# Side-chain requirements of a minibinder against a Burkholderiales STAS/SEC14 domain-containing protein

The starting design was a 65-residue minibinder that laid its first strand along an exposed strand of the target, a STAS/SEC14 domain-containing protein from Burkholderiales, and rested its second helix against a neighbouring target helix. All structures and effects on binding described here were predicted by a model, and none was measured in the laboratory.

Target sequence: MSSGPALPPSRHPVVKPSFGRVSVGVHGRVMVSIAEGPFDAPLMAAVKRAVALAGKRLPADRRFGDLLEIRGSLQMDADALQELRASIDAFGSRGIVSLSTVFLVRPGLPGIERLPALMDIWRASRPVRRADNFETAWALVNADLAAAGLPTQEPPVRR

Starting binder sequence: MVTYPIFLFRLSGNVIEISIQFTEDGTFDAELYDADGEQIDKVENMSEEELEEYLEELEEELEEE

This is the structural model for those sequences.
């Protein structure tokens, strides 16, 4: 297996770029994200910036809940995964770490077998929970807020 | 329905949610939403550099008095 200085080309056609979407919002004390795969490194880099911007809406004490809904697929290449790890490390070094993170993932999501490894990235620094529907996910978020002595809150308007 | 023009209101005070999509043609779309779920801004077909400039501009508005 020869080693070259350049990254190997993707097996997918170059002219058909992957696409994905991530929305990030802060609602009261809860960061709510909806991540629709597949995920590549350019998207993840942009998302890091969006998280930093949305994070400016967090309360000054930085005590917050975190709800991450994943849709579409869990397809994520090695470069995207590295960007995600670097982003979580960067936020952690700045003291921006949620009280917990609740993953909202419906049964049957393509790539769902990768979810435990993905969740482990967050679990290194905070408790992590999983739910398969929004009502349960939000109840878990509120339970974690309450356990921290913080008021529970109403769910955000869903789009 | 009446919507507020983005240029008449600074984005910093109204933005609750930022949505970024990487499109199949290799460009980025961004959408901004307020607490009521109303879309405040939408920009399509940005290069990576254009997206970075857009987000920097938004950050500056969020920090201004």
């Amino acid at each position: 297996m020869s080693s070259g200085p350049a990254l190997p080309p993707s097996r997918h056609p170059v002219v058909k770029p992957s696409f994905g979407r991530v929305s990030v919002g802060v609602h009261g004390r809860v960061m709510v994200s909806i991540a629709e795969g597949p995920f590549d490194a350019p998207l993840m880099a942009a998302v890091k910036r969006a998280v930093a911007l949305a994070g400016k809406r967090l309360p000054a004490d930085r005590r917050f809940g975190d709800l991450l809904e994943i849709r579409g697929s869990l397809q994520m290449d090695a470069d995207a995964l590295q960007e995600l790890r670097a982003s979580i490390d960067a936020f952690g070094s700045r003291g921006i770490v949620s009280l917990s993170t609740v993953f909202l993932v419906r049964p049957g999501l393509p790539g769902i077998e990768r979810l435990p490894a993905l969740m482990d990235i967050w679990r290194a620094s905070r408790p992590v929970r999983r739910a398969d529907n929004f009502e349960t996910a939000w109840a878990l978020v509120n339970a974690d807020l309450a356990a921290a002595g913080l008021p529970t809150q109403e769910p955000p308007v869903r789009r | 329905m009446v919507t507020y023009p983005i240029f008449l209101f600074r984005l910093s005070g109204n933005v609750i949610e930022i949505s970024i999509q990487f499109t199949e043609d290799g460009t980025f779309d961004a959408e901004l939403y307020d607490a009521d779920g109303e879309q405040i801004d939408k920009v399509e077909n940005m290069s990576e550099e254009e997206l970075e400039e857009y987000l920097e501009e938004l950050e500056e508005e969020l920090e201004e008095e």

The binder's I16, I18, I20 and F22 formed backbone hydrogen bonds with the target's V26, V24, V22 and G20, respectively. Salt bridges joined binder E17 to target R159, E31 to R21, E52 and E59 to R49, and E59 and E63 to K56. Each variant was made from, and compared with, the running best, initially this design.

## 1. E59T

E59T made the binder less likely to bind, by the model. In the second helix, E59 had bridged the target's R49 and K56 while lying against L53. The variant could not be placed reliably, probably because threonine is too short and lacks the charge to hold those basic side chains.

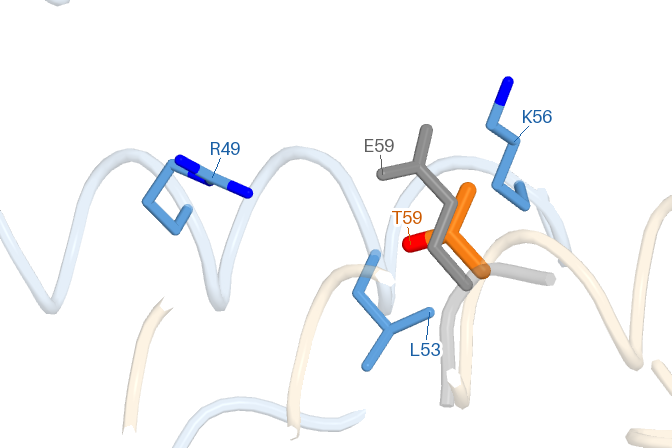
E59T beside target R49, L53 and K56, with the old side chain in gray, the new one in orange and target residues in blue. Dashes in these pictures mark polar contacts in a single prediction; the text counts only contacts that most of the models share.

## 2. E17I, F28H and E31K

With E17I, F28H and E31K, the model judged binding far less likely and found no dependable pose. The two strand glutamates had paired with target R159 and R21, and F28 had touched target P42. Removing one charge and reversing another plausibly mattered, although the effects were not separated.

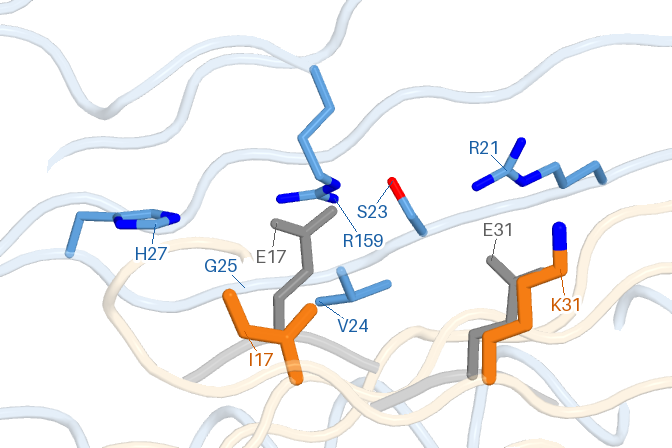
E17I and E31K, overlaid on the earlier pose, with target R21, S23, V24, G25, H27 and R159.

## 3. S19A and E48Q

S19A with E48Q was more likely to bind, by the model, and became the running best. Alanine lay against target S23 as serine had, while position 48, in the second helix, had no persistent target contact before or after. The contacts did not explain the gain.

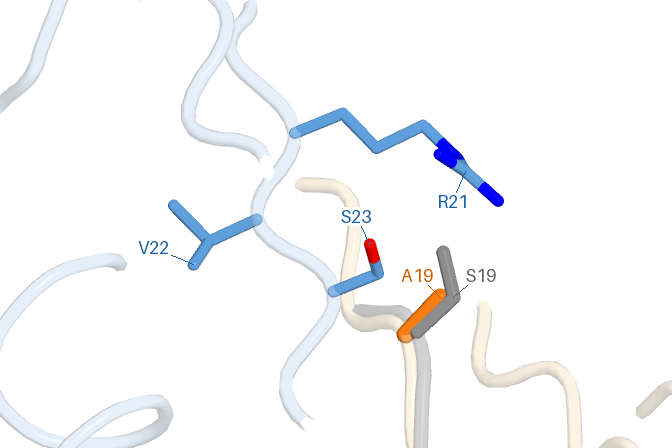
S19A near target R21, V22 and S23.

## 4. I16L, I20V and F22I

Together, I16L, I20V and F22I lowered the predicted likelihood of binding. The first strand kept its backbone pairing, but V20 no longer reached target A50, and I22 exchanged contacts with target D40, P42 and L43 for F19 and G20. The smaller side chains may have covered the target helix less well.

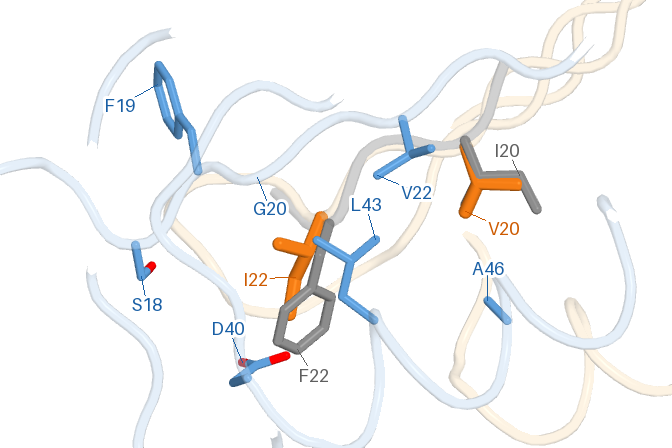
F22I and I20V among target S18, F19, G20, V22, D40, L43 and A46.

## 5. L51A and L62V

The variant carrying L51A and L62V was far less likely to bind, by the model. These second-helix leucines had only grazed target A46 and R57, yet no reliable pose remained. Shortening them may have weakened the binder's own core.

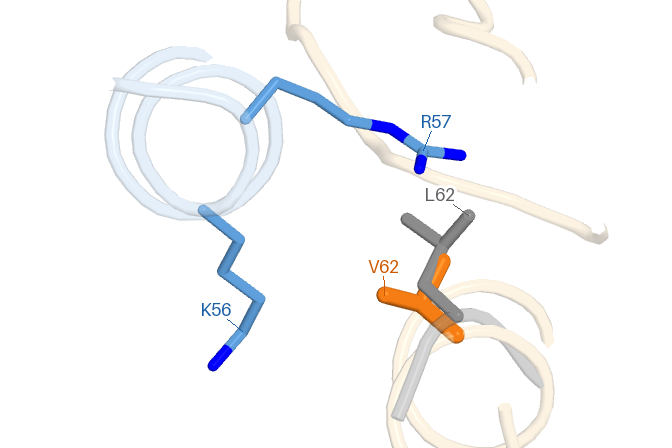
L62V, overlaid on the earlier pose, near target K56 and R57.

## 6. G13W, L51M and L55R

G13W, L51M and L55R made predicted binding much less likely and left the placement uncertain. G13 and L51 had been marginal contacts, whereas L55 had rested against target R49 and L53. Arginine there could be repelled by R49, though the bulky tryptophan near target R57 or the methionine might also have contributed.

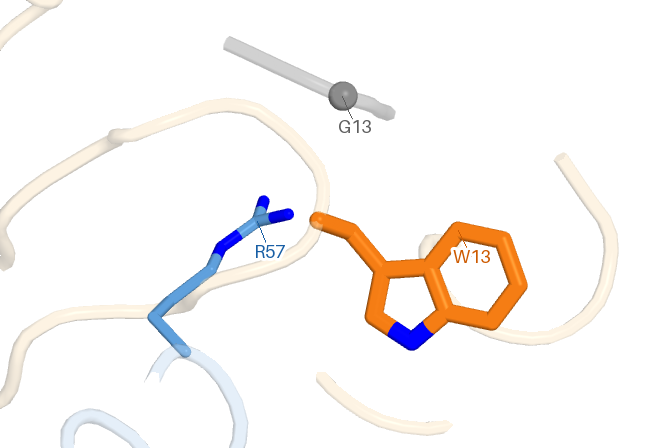
G13W, overlaid on the earlier pose, beside target R57.

## 7. Q21Y and L55I

The model rated Q21Y with L55I far less likely to bind. Tyrosine added a hydrogen bond to target R21, but the salt bridges from binder E31 to R21 and binder E59 to K56 disappeared. I55 also lost target L53, which binder L58 and L62 now touched. The new contacts apparently did not offset the losses.

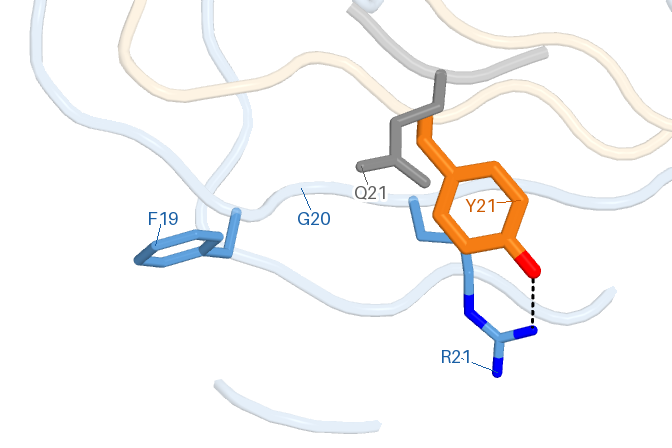
Q21Y with target F19, G20 and R21.

## 8. A19Y and L55M

After A19Y and L55M, binding was far less likely, by the model, and no pose was trustworthy. Tyrosine may have crowded target S23, where alanine had fitted, and methionine may have matched target R49 and L53 less well than leucine.

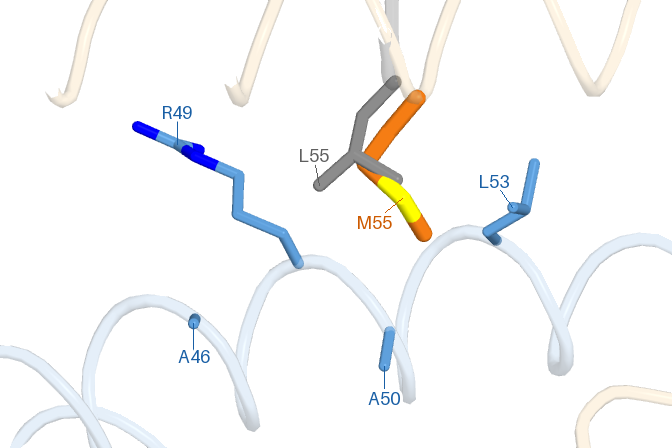
L55M among target A46, R49, A50 and L53.

## 9. F22R

F22R alone made the design more likely to bind, by the model, and was carried forward. At the end of the first strand, arginine kept the backbone bond to target G20 and the contacts with D40, P42 and L43, while adding contact with F19 and a salt bridge to D40. Binder Q21 also gained a hydrogen bond to the G20 backbone. Arginine's long stem presumably replaced the ring's nonpolar surface while its tip complemented the acid.

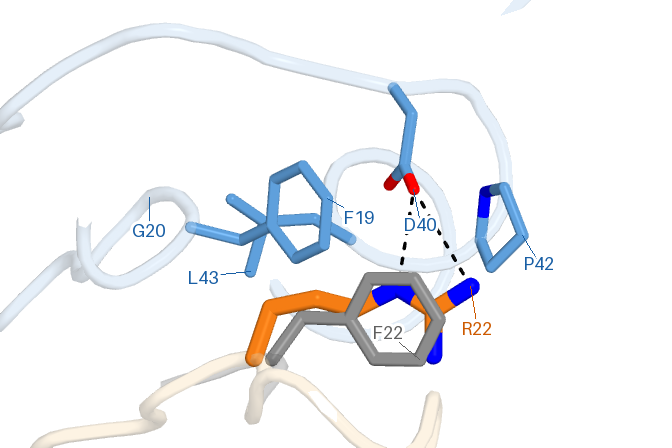
F22R among target F19, G20, D40, P42 and L43.

## 10. F7L, A19S and R22A

F7L, A19S and R22A gave a variant predicted to be less likely to bind. Position 7, in the first helix, stayed off the interface, and S19 hydrogen-bonded to target R21. A22 retained only its backbone bond, and the pose shifted, suggesting that the arginine had helped anchor the strand.

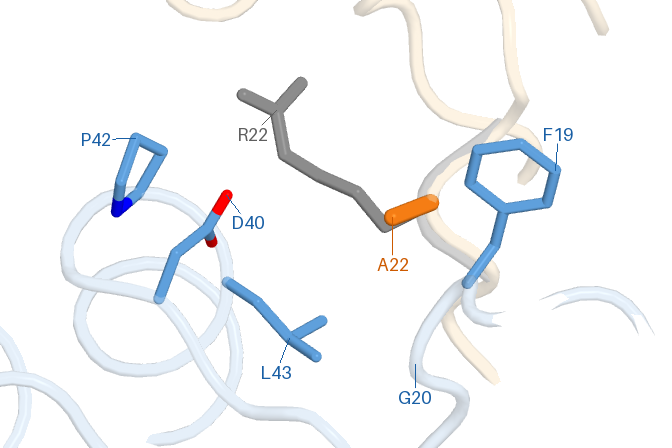
R22A with target F19, G20, D40, P42 and L43.

## 11. R22M, E31K and Q48L

By the model, R22M, E31K and Q48L left the binder far less likely to bind, and it could not be positioned with confidence. Q48 had merely brushed target P42, but R22 and E31 had paired with target D40 and R21. Losing both charge pairs was a plausible cause.

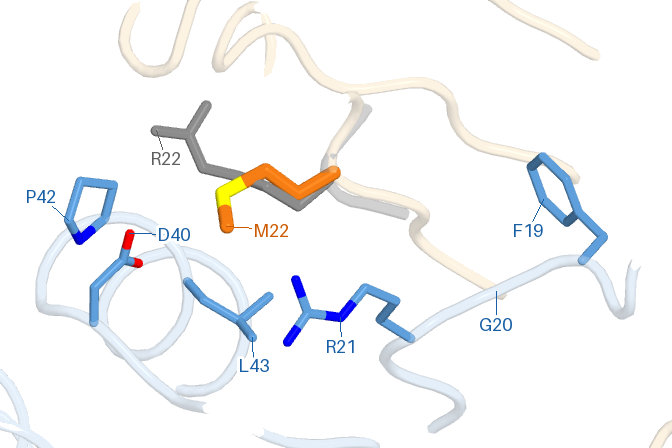
R22M with target F19, G20, R21, D40, P42 and L43.

## 12. F7W and Q21F

The predicted likelihood of binding fell sharply with F7W and Q21F. W7 made no lasting target contact. F21 still touched target R21 but could not reproduce glutamine's hydrogen bonds to the backbone of target F19 and G20. As with Q21Y, the bridge from binder E31 to R21 vanished, hinting that a ring here disturbs that pair.

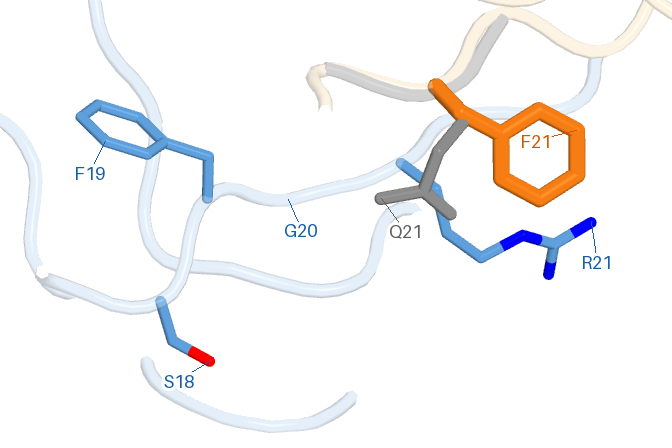
Q21F beside target S18, F19, G20 and R21.

## 13. E24P and Q48D

E24P with Q48D was less likely to bind, by the model. The loop proline met target F19 more fully than glutamate had, while D48 lost a faint contact with target P42. These small changes offered no clear explanation.

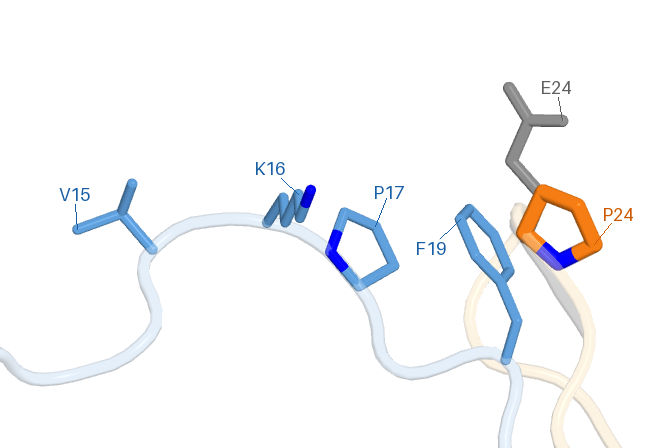
E24P near target V15, K16, P17 and F19.

## 14. L58I

L58I left the design about as likely to bind, by the model, and was not retained. In the second helix, isoleucine sat against target L53, which leucine had only skimmed, but the closer contact brought no evident benefit.

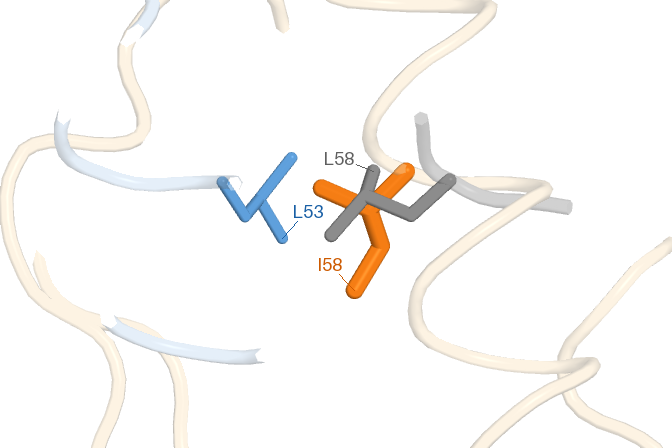
L58I beside target L53.

## 15. R22Y, L58V and E63R

The combination of R22Y, L58V and E63R was judged far less likely to bind by the model. Tyrosine kept arginine's neighbours but not the salt bridge to target D40, and V58 fell out of contact. R63 put a positive charge near target K56, probably turning attraction into repulsion.

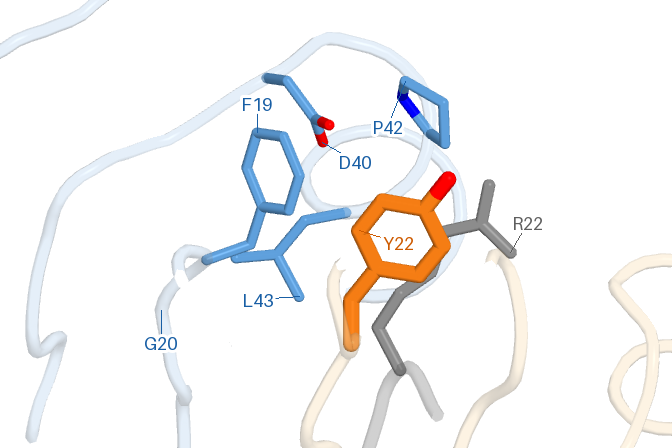
R22Y among target F19, G20, D40, P42 and L43.

## 16. F7I and Q21R

F7I and Q21R left the modelled likelihood of binding essentially unchanged, and the running best stood. Position 7 remained off the interface. The new arginine touched target R21 without glutamine's hydrogen bonds, so those bonds appeared dispensable; unlike the aromatic substitutions, it spared binder E31's salt bridge.

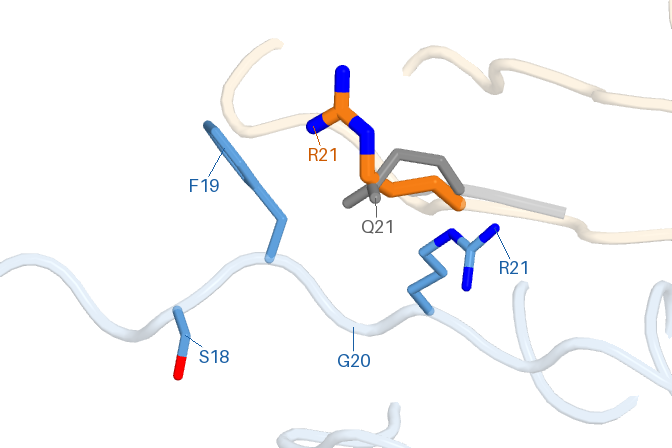
Q21R beside target S18, F19, G20 and R21.

## 17. E17S, Y33N and E63R

With E17S, Y33N and E63R, the binder was less likely to bind, by the model. Both strand positions lost target R159, S17 also gave up the hydrogen bond to target S23, and R63 lost the bridge to target K56. Any of these losses could have contributed.

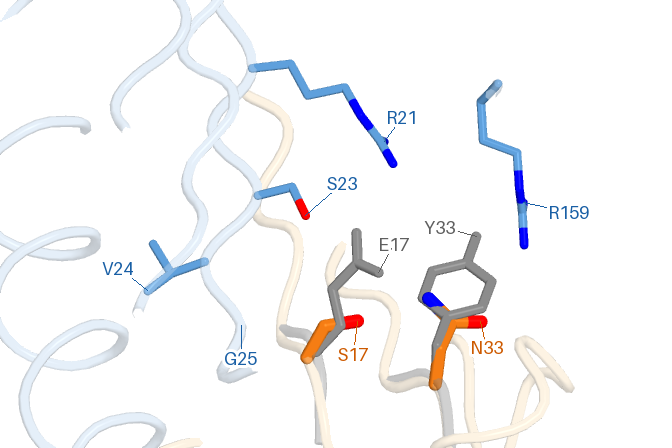
E17S and Y33N with target R21, S23, V24, G25 and R159.

## 18. G13M, I16V and E63D

G13M, I16V and E63D produced a variant more likely to bind, by the model, and it became the running best. In the first helix, M13 gained a backbone hydrogen bond to target R57. V16 restored the backbone pairing with target V26, which had faded with I16, and D63 preserved the bridge to target K56. This end of the strand may have seated better, but no substitution could be credited alone.

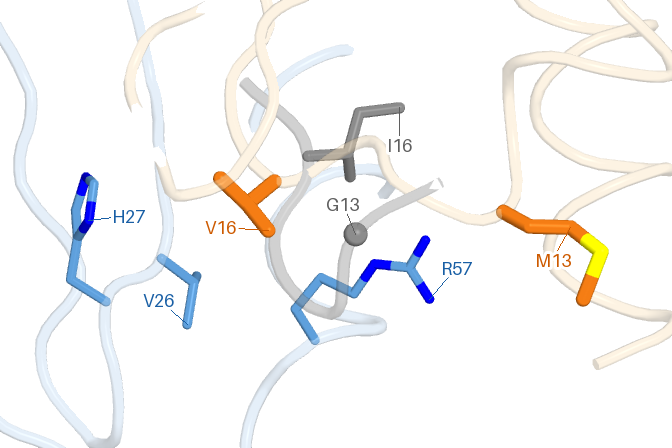
I16V and G13M with target V26, H27 and R57, the old binder overlaid on the new pose.

## 19. I18V and Q21E

The model found I18V with Q21E less likely to bind. E21 traded a hydrogen bond to target G20 for a salt bridge to R21. The shorter V18 lost target A54, and binder I20 and L55 lost L43 and L53, respectively. Looser nonpolar packing may have outweighed the new charge pair.

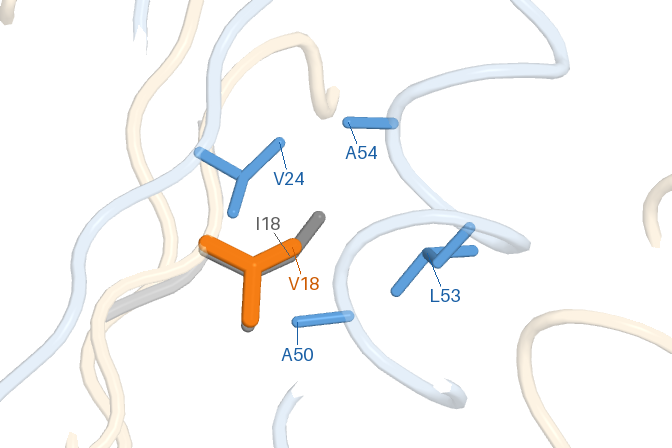
I18V with target V24, A50, L53 and A54.

## The final design

The best design overall was variant 18, carrying G13M, I16V, S19A, F22R, E48Q and E63D. Its interface was confidently predicted, and by the model it was far more likely to bind than the starting design.

Final binder sequence: MVTYPIFLFRLSMNVVEIAIQRTEDGTFDAELYDADGEQIDKVENMSQEELEEYLEELEEELDEE

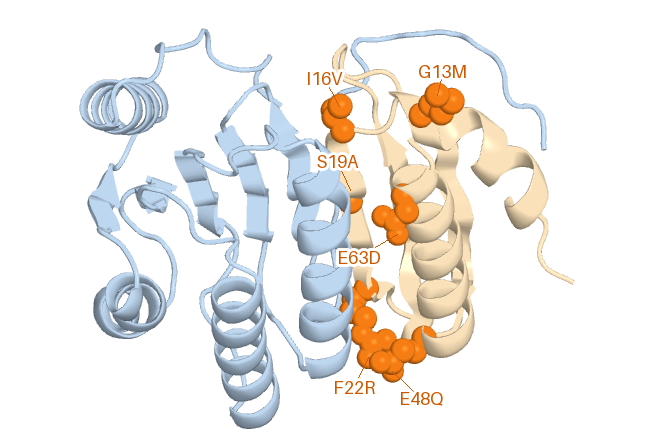
The final complex, with the target in pale blue, the binder in pale orange and side chains that differ from the start as orange spheres.

## What the target asked of a binder

The predictions favored a strand paired with the target's backbone from G20 to V26, with valine at binder position 16, a small residue at 19, and isoleucines at 18 and 20 reaching the target helix. Arginine suited position 22, covering target L43 while pairing with D40. Leucines at 55 and 62 covered target L53, where position 58 accepted leucine or isoleucine. Acids at 17, 31, 59 and 63 complemented target R159, R21, R49 and K56, and the backbone around positions 12 to 15 held target R57.

The predictions disfavored removing or reversing those charges, placing aromatic rings at 19 or 21, shortening I18 or I20, and replacing L51, L55 or L62. Apart from E59T, these warnings came from combined substitutions and were correspondingly less certain.